User: The target is an Rpn family recombination-promoting nuclease/putative transposase from Paenibacillaceae.

Target sequence: MGTETDEHHTIHYRHDTSYRFLLSSKKLFVELLRSFVQKEWVERIDETNVQEIPHSFVLQDFKRKEADLVYRVKVNGQDVVFYLLLEMQSKVDFLMPYRLLLYQVEIWRYLMKDQEKAKDKPKTFRLPPIVPIVLYNGKRRWTASRQFRQLLANETMFGSELLNFEYVLIDVARYTEEELL

Starting minibinder: NDLEEEIKRLRKEVGRLMLSIIVLIGEVDDLKDDGDDDDDDEEIEEKMEKIEELKKELQEVLEELQAAKAKARQ

This is the structural model for those sequences.
Amino acid sequence: MGTETDEHHTIHYRHDTSYRFLLSSKKLFVELLRSFVQKEWVERIDETNVQEIPHSFVLQDFKRKEADLVYRVKVNGQDVVFYLLLEMQSKVDFLMPYRLLLYQVEIWRYLMKDQEKAKDKPKTFRLPPIVPIVLYNGKRRWTASRQFRQLLANETMFGSELLNFEYVLIDVARYTEEELL
Amino acid sequence: NDLEEEIKRLRKEVGRLMLSIIVLIGEVDDLKDDGDDDDDDEEIEEKMEKIEELKKELQEVLEELQAAKAKARQ
Repeated sequence: MGTETDEHHTIHYRHDTSYRFLLSSKKLFVELLRSFVQKEWVERIDETNVQEIPHSFVLQDFKRKEADLVYRVKVNGQDVVFYLLLEMQSKVDFLMPYRLLLYQVEIWRYLMKDQEKAKDKPKTFRLPPIVPIVLYNGKRRWTASRQFRQLLANETMFGSELLNFEYVLIDVARYTEEELL
Repeated sequence: NDLEEEIKRLRKEVGRLMLSIIVLIGEVDDLKDDGDDDDDDEEIEEKMEKIEELKKELQEVLEELQAAKAKARQ
């Protein structure tokens, strides 16, 4: 029986439930992107075609975050994976691009298992793009690097040989109600 | 178009409610980090009650938005 719990000494666990309320609803996830992400591709999301990828299946070996969500979505007719990471506690993780790389690889590994089970190895296979999104709920300015290559020593010495990506940051402290109007 | 304008209005309200909830969650997080006593627990409980009120309102507005979207597809 799924009854609501309201014991006073469980206040801290109800806080976690509020994050899950926002993050695990397909409809709220789409509206979160539409409200807080100022990118042109947001308008092309097909909100009728959203599928959550099971969290326990992708991130079994990672112990730090309990509010990570992975959604497979159609954007302009193409499959795109969104990885949403909630960063709490007002601490800026300066290695965020490295963590996001690890998660992207794990998601691709999970998706590649389905390809192996299908026994096909089509030469036209493409990995789905993964858009990493950090929802930062702290008060300190987010000062971590926005691009992966900025973590690399002497990165300006090289060109396109280096791995690079940029993640989407939703920095809650930078929003006002007027910006959402 | 009246329906398109209604969808626009409802989306703004959903965003406003989500922002309010996220801000309050952050305030609760801050109280847990700073506080180590009973005074912070009472303030946390008050904020958690407000969060629940906003979640209920958000669900209602979200349902209205989904209904308006469904009409627009017809």

All structures here are predicted, and changes in binding are computed from them rather than measured.

What does the binder swap L65E do?

Advisor: Leu65, on the binder's second helix, rests against the target's Glu31. The modelled interaction gets weaker, so the starting design remains the incumbent. Glu65 puts a negative charge beside Glu31, and the binder's Arg11 loses its salt bridge to that residue. Repulsion is a likely cause.

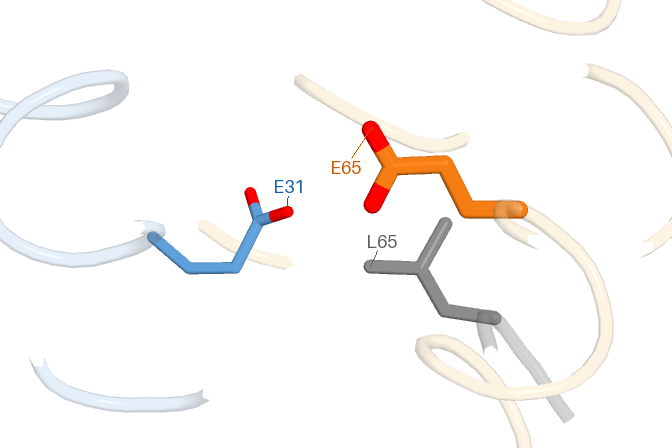
L65E beside the target's Glu31, with the old side chain gray, the new one orange and target residues blue. These views use one predicted model apiece and draw its polar contacts as dashes; the text goes by what most predictions agree on, which may be fewer bonds.

User: What about L62Y?

Advisor: Leu62, a turn earlier, lies against the target's Lys27 and Leu28. This mutant has a weaker modelled interaction and is dropped. Tyr62 keeps both partners and adds Glu31, but the binder's Val14 and Gln66 lose their contacts, suggesting that the ring crowds its neighbours.

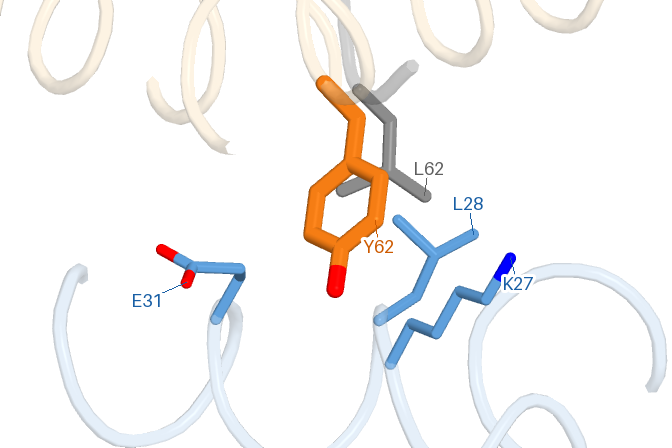
L62Y with the target's Lys27, Leu28 and Glu31.

User: And K12Q, M18L, I51L and L58R together?

Advisor: On the first helix, Lys12 meets the target's Leu181, and Met18 meets its Glu31, Leu32 and Phe36. On the second, Ile51 grazes the target's Ser18 and Leu58 touches its Leu28. The modelled interaction becomes far weaker, and the incumbent stays. No reliable binding arrangement emerges. Arginine may suit the hydrophobic contact at 58 poorly, but no swap is isolated.

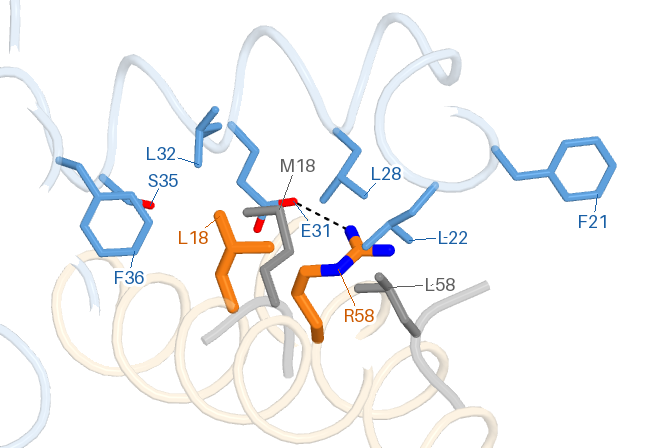
M18L and L58R with target residues including Leu28, Leu32 and Phe36.

User: How do R11K, E52D, Q66K and R73W fare?

Advisor: Arg11 forms salt bridges with the target's Glu31 and Glu47, and Gln66 touches its Lys27. Glu52 only brushes the target's Ser18, as Arg73 does its Glu47 and Thr48. A far weaker modelled interaction rules this set out. None of the new residues holds a consistent contact, and the binder's Leu19 loses the target's Tyr175 and Leu180. The missing salt bridges may contribute.

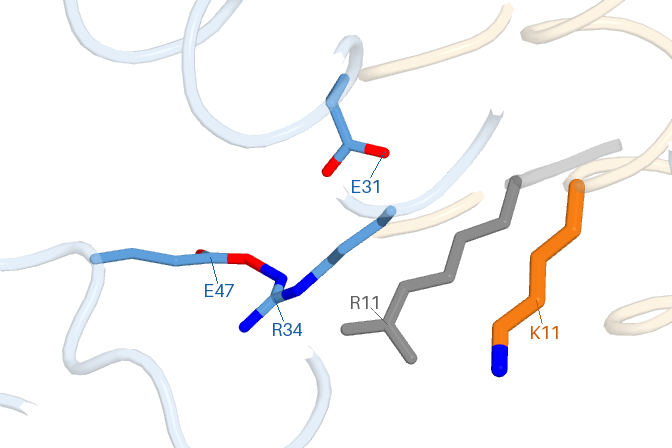
R11K with the target's Glu31, Arg34 and Glu47.

User: What if Leu65 changes through L65M?

Advisor: The leucine's partner is the target's Glu31. The modelled interaction is about the same, so leucine stays. Methionine keeps that contact, which suggests that an uncharged side chain suits this spot better than glutamate.

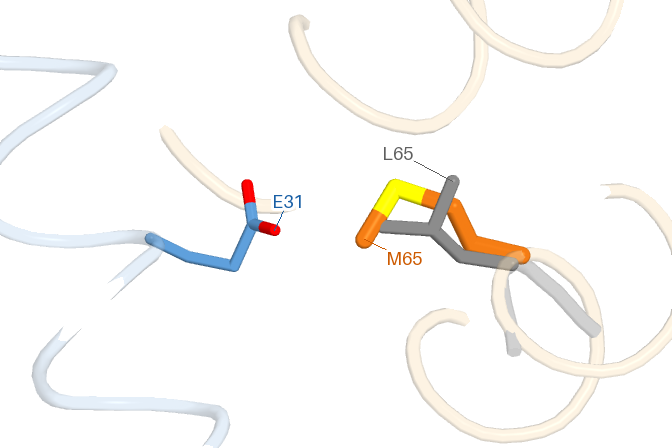
L65M beside the target's Glu31.

User: What happens with Q66Y?

Advisor: Gln66, late in the second helix, touches the target's Lys27. The modelled interaction gets stronger, and this mutant becomes the incumbent. Tyr66 reaches Lys27, Glu31 and Glu47 and hydrogen-bonds to Glu31, while the binder's Arg73 gains a salt bridge to Glu47. A broad ring with a hydroxyl may suit this charged patch, though that explanation is tentative.

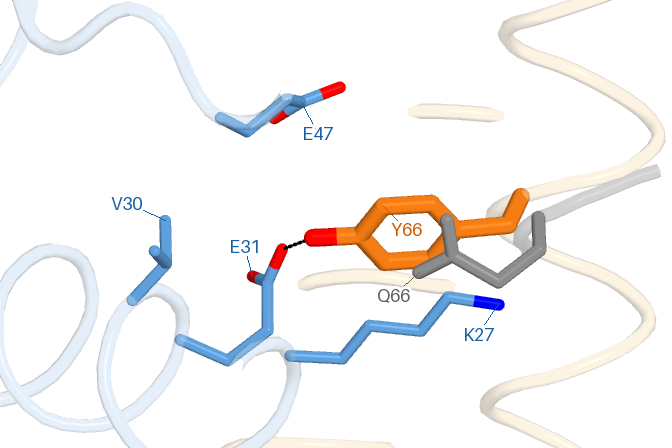
Q66Y with the target's Lys27, Val30, Glu31 and Glu47.

User: And I22V?

Advisor: The binder's Ile22, in the first helix, nestles against the target's Leu22 and Val172. Here the modelled interaction weakens, so isoleucine stays. Valine loses both contacts, instead touching the target's Asn137 with a backbone hydrogen bond. It is probably too short to fill this hydrophobic site.

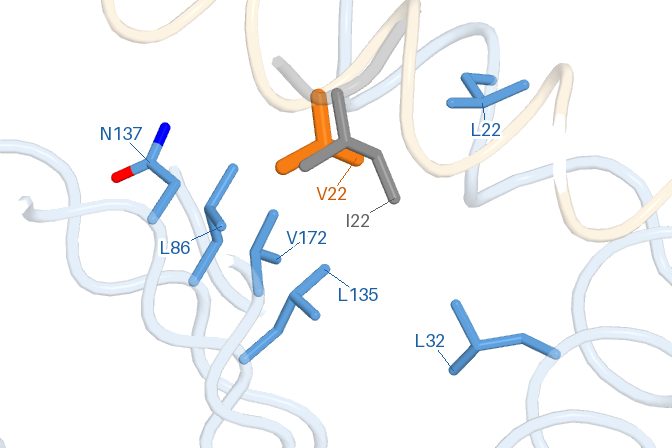
I22V with target residues including Leu22, Asn137 and Val172.

User: What comes of R16K, I22L, D29N and D33E?

Advisor: All lie on the first helix. Arg16 touches the target's Glu177, and Ile22 its Leu22 and Val172. Asp29 just skims the target's Tyr19, Met88 and Gln89, and Asp33 its Gln89. With a stronger modelled interaction, all four swaps pass into the new incumbent.

Lys16 has no lasting partner. The binder's Leu22 keeps isoleucine's contacts and adds the target's Tyr19, plus a backbone hydrogen bond to Asn137. Asn29 hydrogen-bonds to the target's His15, and Glu33 to its Ser90. Fuller packing and these polar links could both help, but the credit cannot be divided.

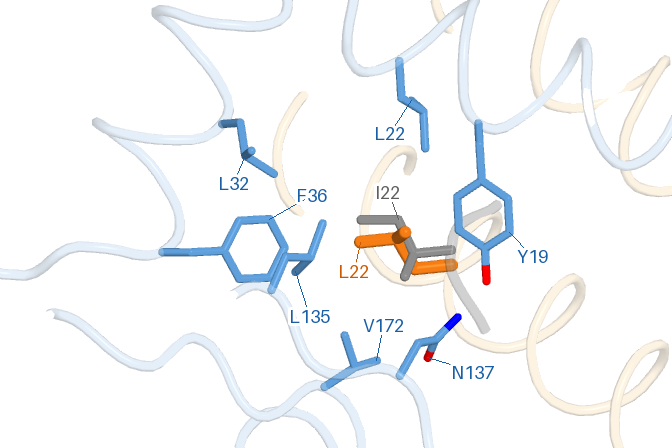
I22L with target residues including Tyr19, Leu22, Asn137 and Val172.

User: What about V14Y, I21M, K55T and Q59Y?

Advisor: Val14 touches the target's Glu31, Ile21 its Leu22 and Lys55 its Phe21, which Gln59 also grazes. The modelled interaction comes out weaker, and the set is discarded. Tyr14 hydrogen-bonds to the backbone of the target's Leu28 and Leu32, Met21 and Thr55 meet its Leu22, and Tyr59 reaches its Ser25 and Leu28. However, the binder's Leu22 loses the target's Tyr19 and Leu22, so the added bulk may disturb existing packing.

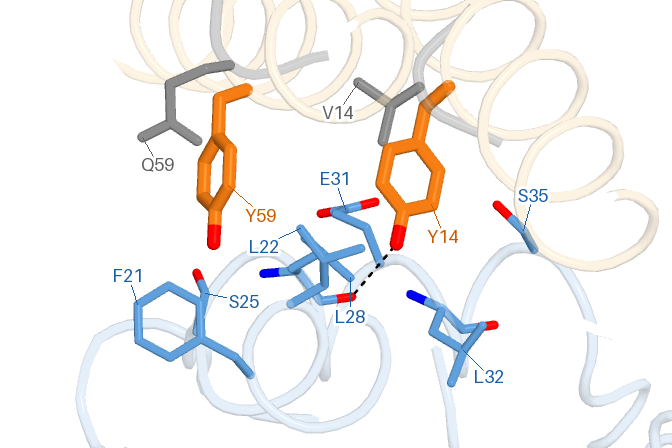
V14Y and Q59Y with target residues including Ser25, Leu28 and Leu32.

User: Does M48Q matter?

Advisor: Met48, on the second helix, leans on the target's Arg14. The modelled interaction hardly changes, and methionine stays. Glutamine finds no stable partner, so the original contact probably contributes little.

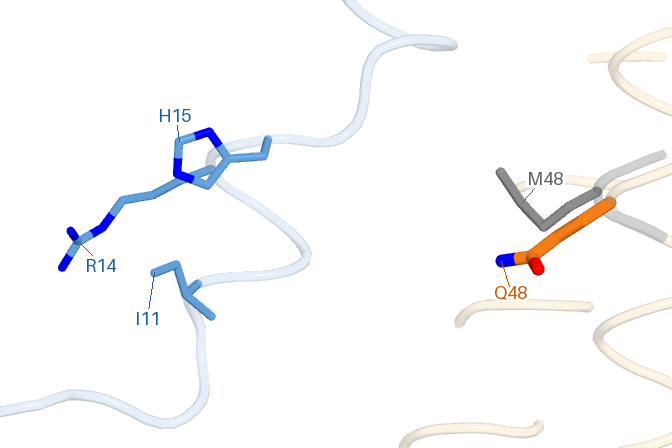
M48Q with the target's Ile11, Arg14 and His15.

User: And E33Q?

Advisor: Glu33 hydrogen-bonds to Ser90 in a target loop. The modelled interaction holds level, leaving the incumbent in place. Gln33 bonds to the neighbouring Gln89 instead, so the charge seems unnecessary.

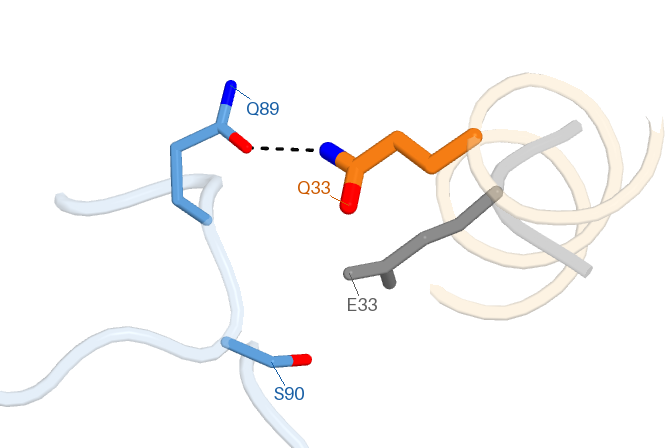
E33Q with the target's Gln89 and Ser90.

User: What does Y66E do?

Advisor: Tyr66 spans the target's Lys27, Glu31 and Glu47, hydrogen-bonding to Glu31. There is little change in the modelled interaction, and tyrosine is retained. Glu66 still touches Lys27 but sits near both glutamates. The binder's Arg73 loses its salt bridge, while its Arg11 switches from the target's Glu43 to Glu31. These contacts don't readily explain the tolerance, and the ring is evidently not essential in this incumbent.

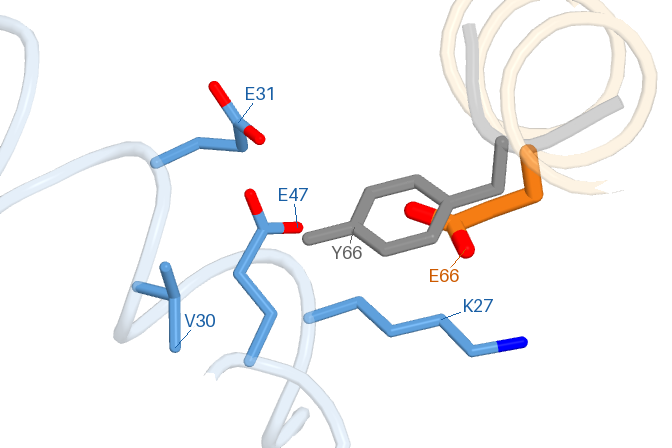
Y66E with the target's Lys27, Val30, Glu31 and Glu47.

User: How about I25L, E45K, M48K and K55Q?

Advisor: Ile25, on the first helix, lies against the target's His15, Ser18 and Tyr19. Glu45 forms a salt bridge with the target's Arg14, Met48 also touches Arg14, and Lys55 meets its Phe21. The modelled interaction stays much as it was, so none is adopted. Leu25 keeps Ser18 and Tyr19, Gln55 keeps Phe21, and neither new lysine engages the target. The Arg14 contacts look dispensable.

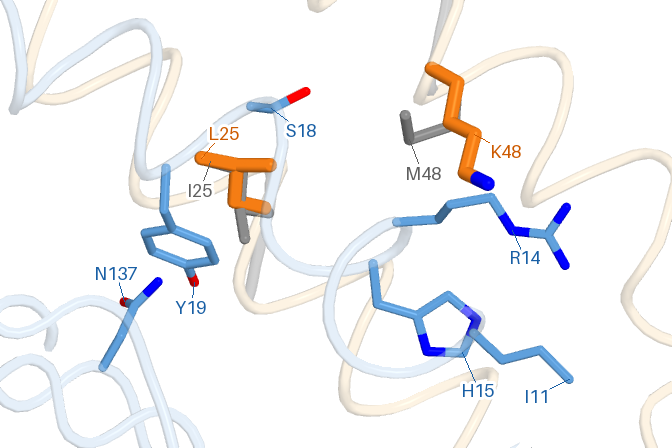
I25L and M48K with target residues including Arg14, His15, Ser18 and Tyr19.

User: And I25M alone?

Advisor: Besides touching those three target residues, Ile25 has a backbone hydrogen bond with His15. This mutant's modelled interaction roughly matches the incumbent's, and isoleucine stays. Methionine preserves all these contacts, suggesting room for different hydrophobic shapes.

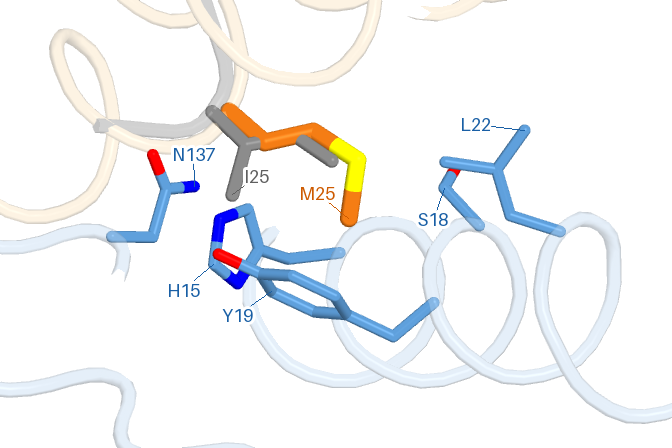
I25M with target residues including His15, Ser18 and Tyr19.

User: What follows from L22A, I25L, E45K and L58F?

Advisor: The binder's Leu22 sits among the target's Tyr19, Leu22 and Val172. Ile25 meets the target's His15, Ser18 and Tyr19, Glu45 its Arg14, and Leu58 its Phe21 and Leu28. The modelled interaction gets much weaker, and the incumbent stands.

Ala22 loses the target's Leu22, Leu25 keeps only Tyr19, Lys45 has no partner, and Phe58 loses Phe21. Since I25L and E45K were tolerated in another combination, suspicion falls on the small alanine, the bulky phenylalanine, or both.

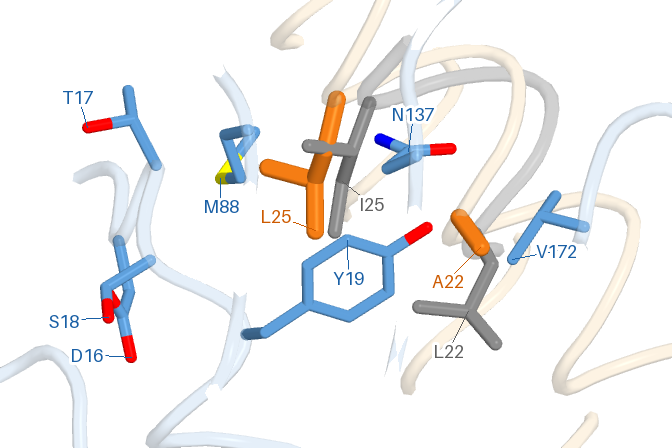
L22A and I25L with target residues including Ser18, Tyr19 and Val172.

User: What about M18Y?

Advisor: Met18 rests against the target's Glu31, Leu32 and Phe36. No real shift appears in the modelled interaction, so methionine remains. Tyrosine keeps Leu32 and Phe36 and hydrogen-bonds to the backbone of the target's Leu22 and Leu28. Contacts lost by the binder's Ile25, Leu58 and Leu65 may offset this.

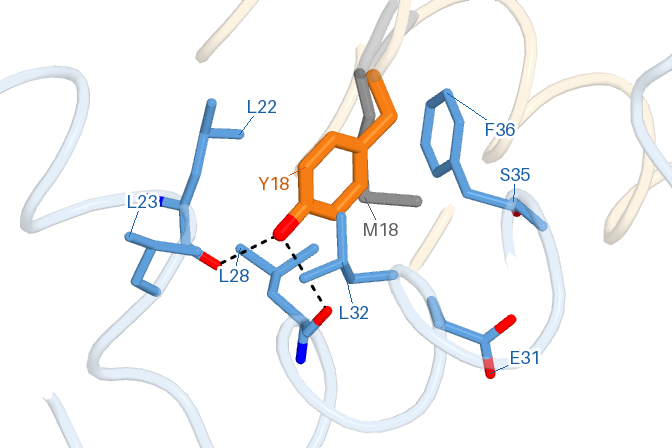
M18Y with target residues including Leu22, Leu28, Leu32 and Phe36.

User: And E45W?

Advisor: Glu45 pairs with the target's Arg14. The modelled interaction is essentially unchanged, and glutamate stays. Tryptophan makes no persistent contact, again suggesting that this salt bridge adds little.

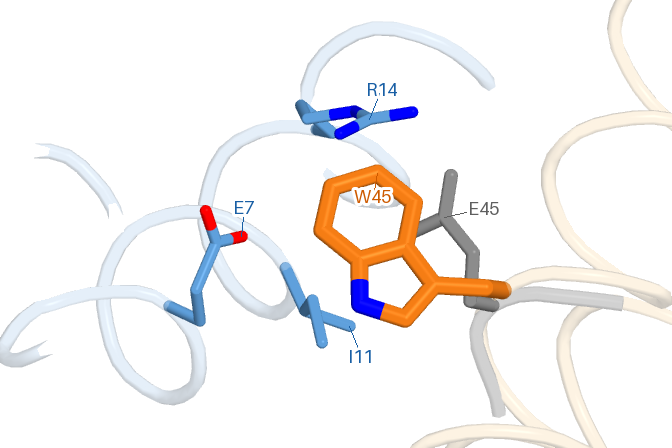
E45W with the target's Glu7, Ile11 and Arg14.

User: What do L19D, L22S, I51Q and K69W do?

Advisor: Leu19 touches the target's Phe36, Tyr175 and Thr176, and the binder's Leu22 fills the site by Val172. Ile51 brushes the target's Ser18, and Lys69 forms salt bridges with its Glu31 and Glu47. The modelled interaction is far weaker, so these swaps are rejected.

The binder adopts a different pose, with Asp19 and Ser22 at the target's Tyr19, Gln51 unengaged, and Trp69 near the target's Tyr175 and Leu180. Making two hydrophobic anchors polar probably hurts, though losing Lys69 may too.

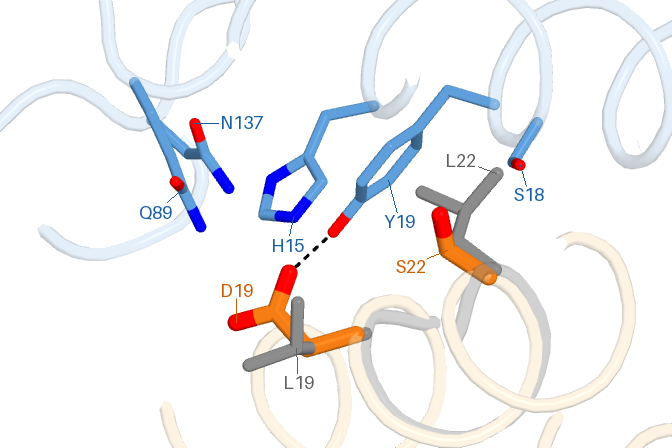
L22S and L19D with target residues including Ser18 and Tyr19, with the old binder overlaid on the new pose.

User: Which design is best overall, and what does this target want?

Advisor: The best predicted design carries R16K, I22L, D29N, D33E and Q66Y: NDLEEEIKRLRKEVGKLMLSILVLIGEVNDLKEDGDDDDDDEEIEEKMEKIEELKKELQEVLEELYAAKAKARQ

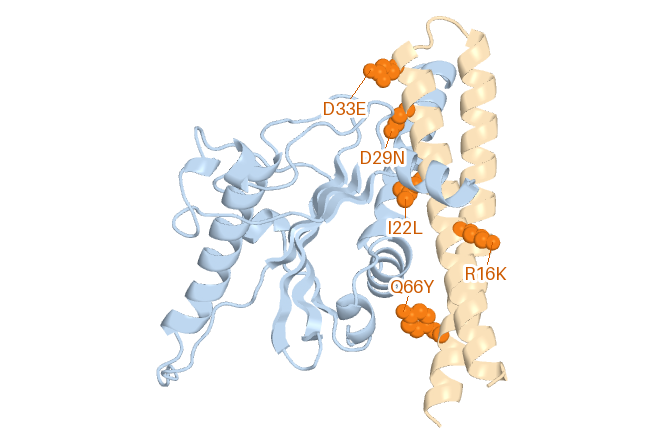
The final complex, with the target pale blue, the binder pale orange and side chains that differ from the start as orange spheres.

The predictions favor a hydrophobic face at binder positions 18, 19, 22, 25, 58 and 62, covering the target's Tyr19, Phe21, Leu22, Leu28, Leu32, Phe36 and Val172. Position 22 does best with a full-sized aliphatic residue such as leucine, while 18 accepts methionine or tyrosine, and 25 isoleucine or methionine.

Around that face, they favor uncharged residues at 65, tyrosine over glutamine at 66, and hydrogen-bonding side chains at 29 and 33. Basic residues at 11 and 69 face the target's glutamates and seem worth keeping, though neither was changed alone. Positions 45 and 48 are permissive.

The predictions disfavor shrinking 22, tyrosine at 62 and glutamate at 65. On evidence from combined swaps only, they also argue against charged residues at 19 and 58.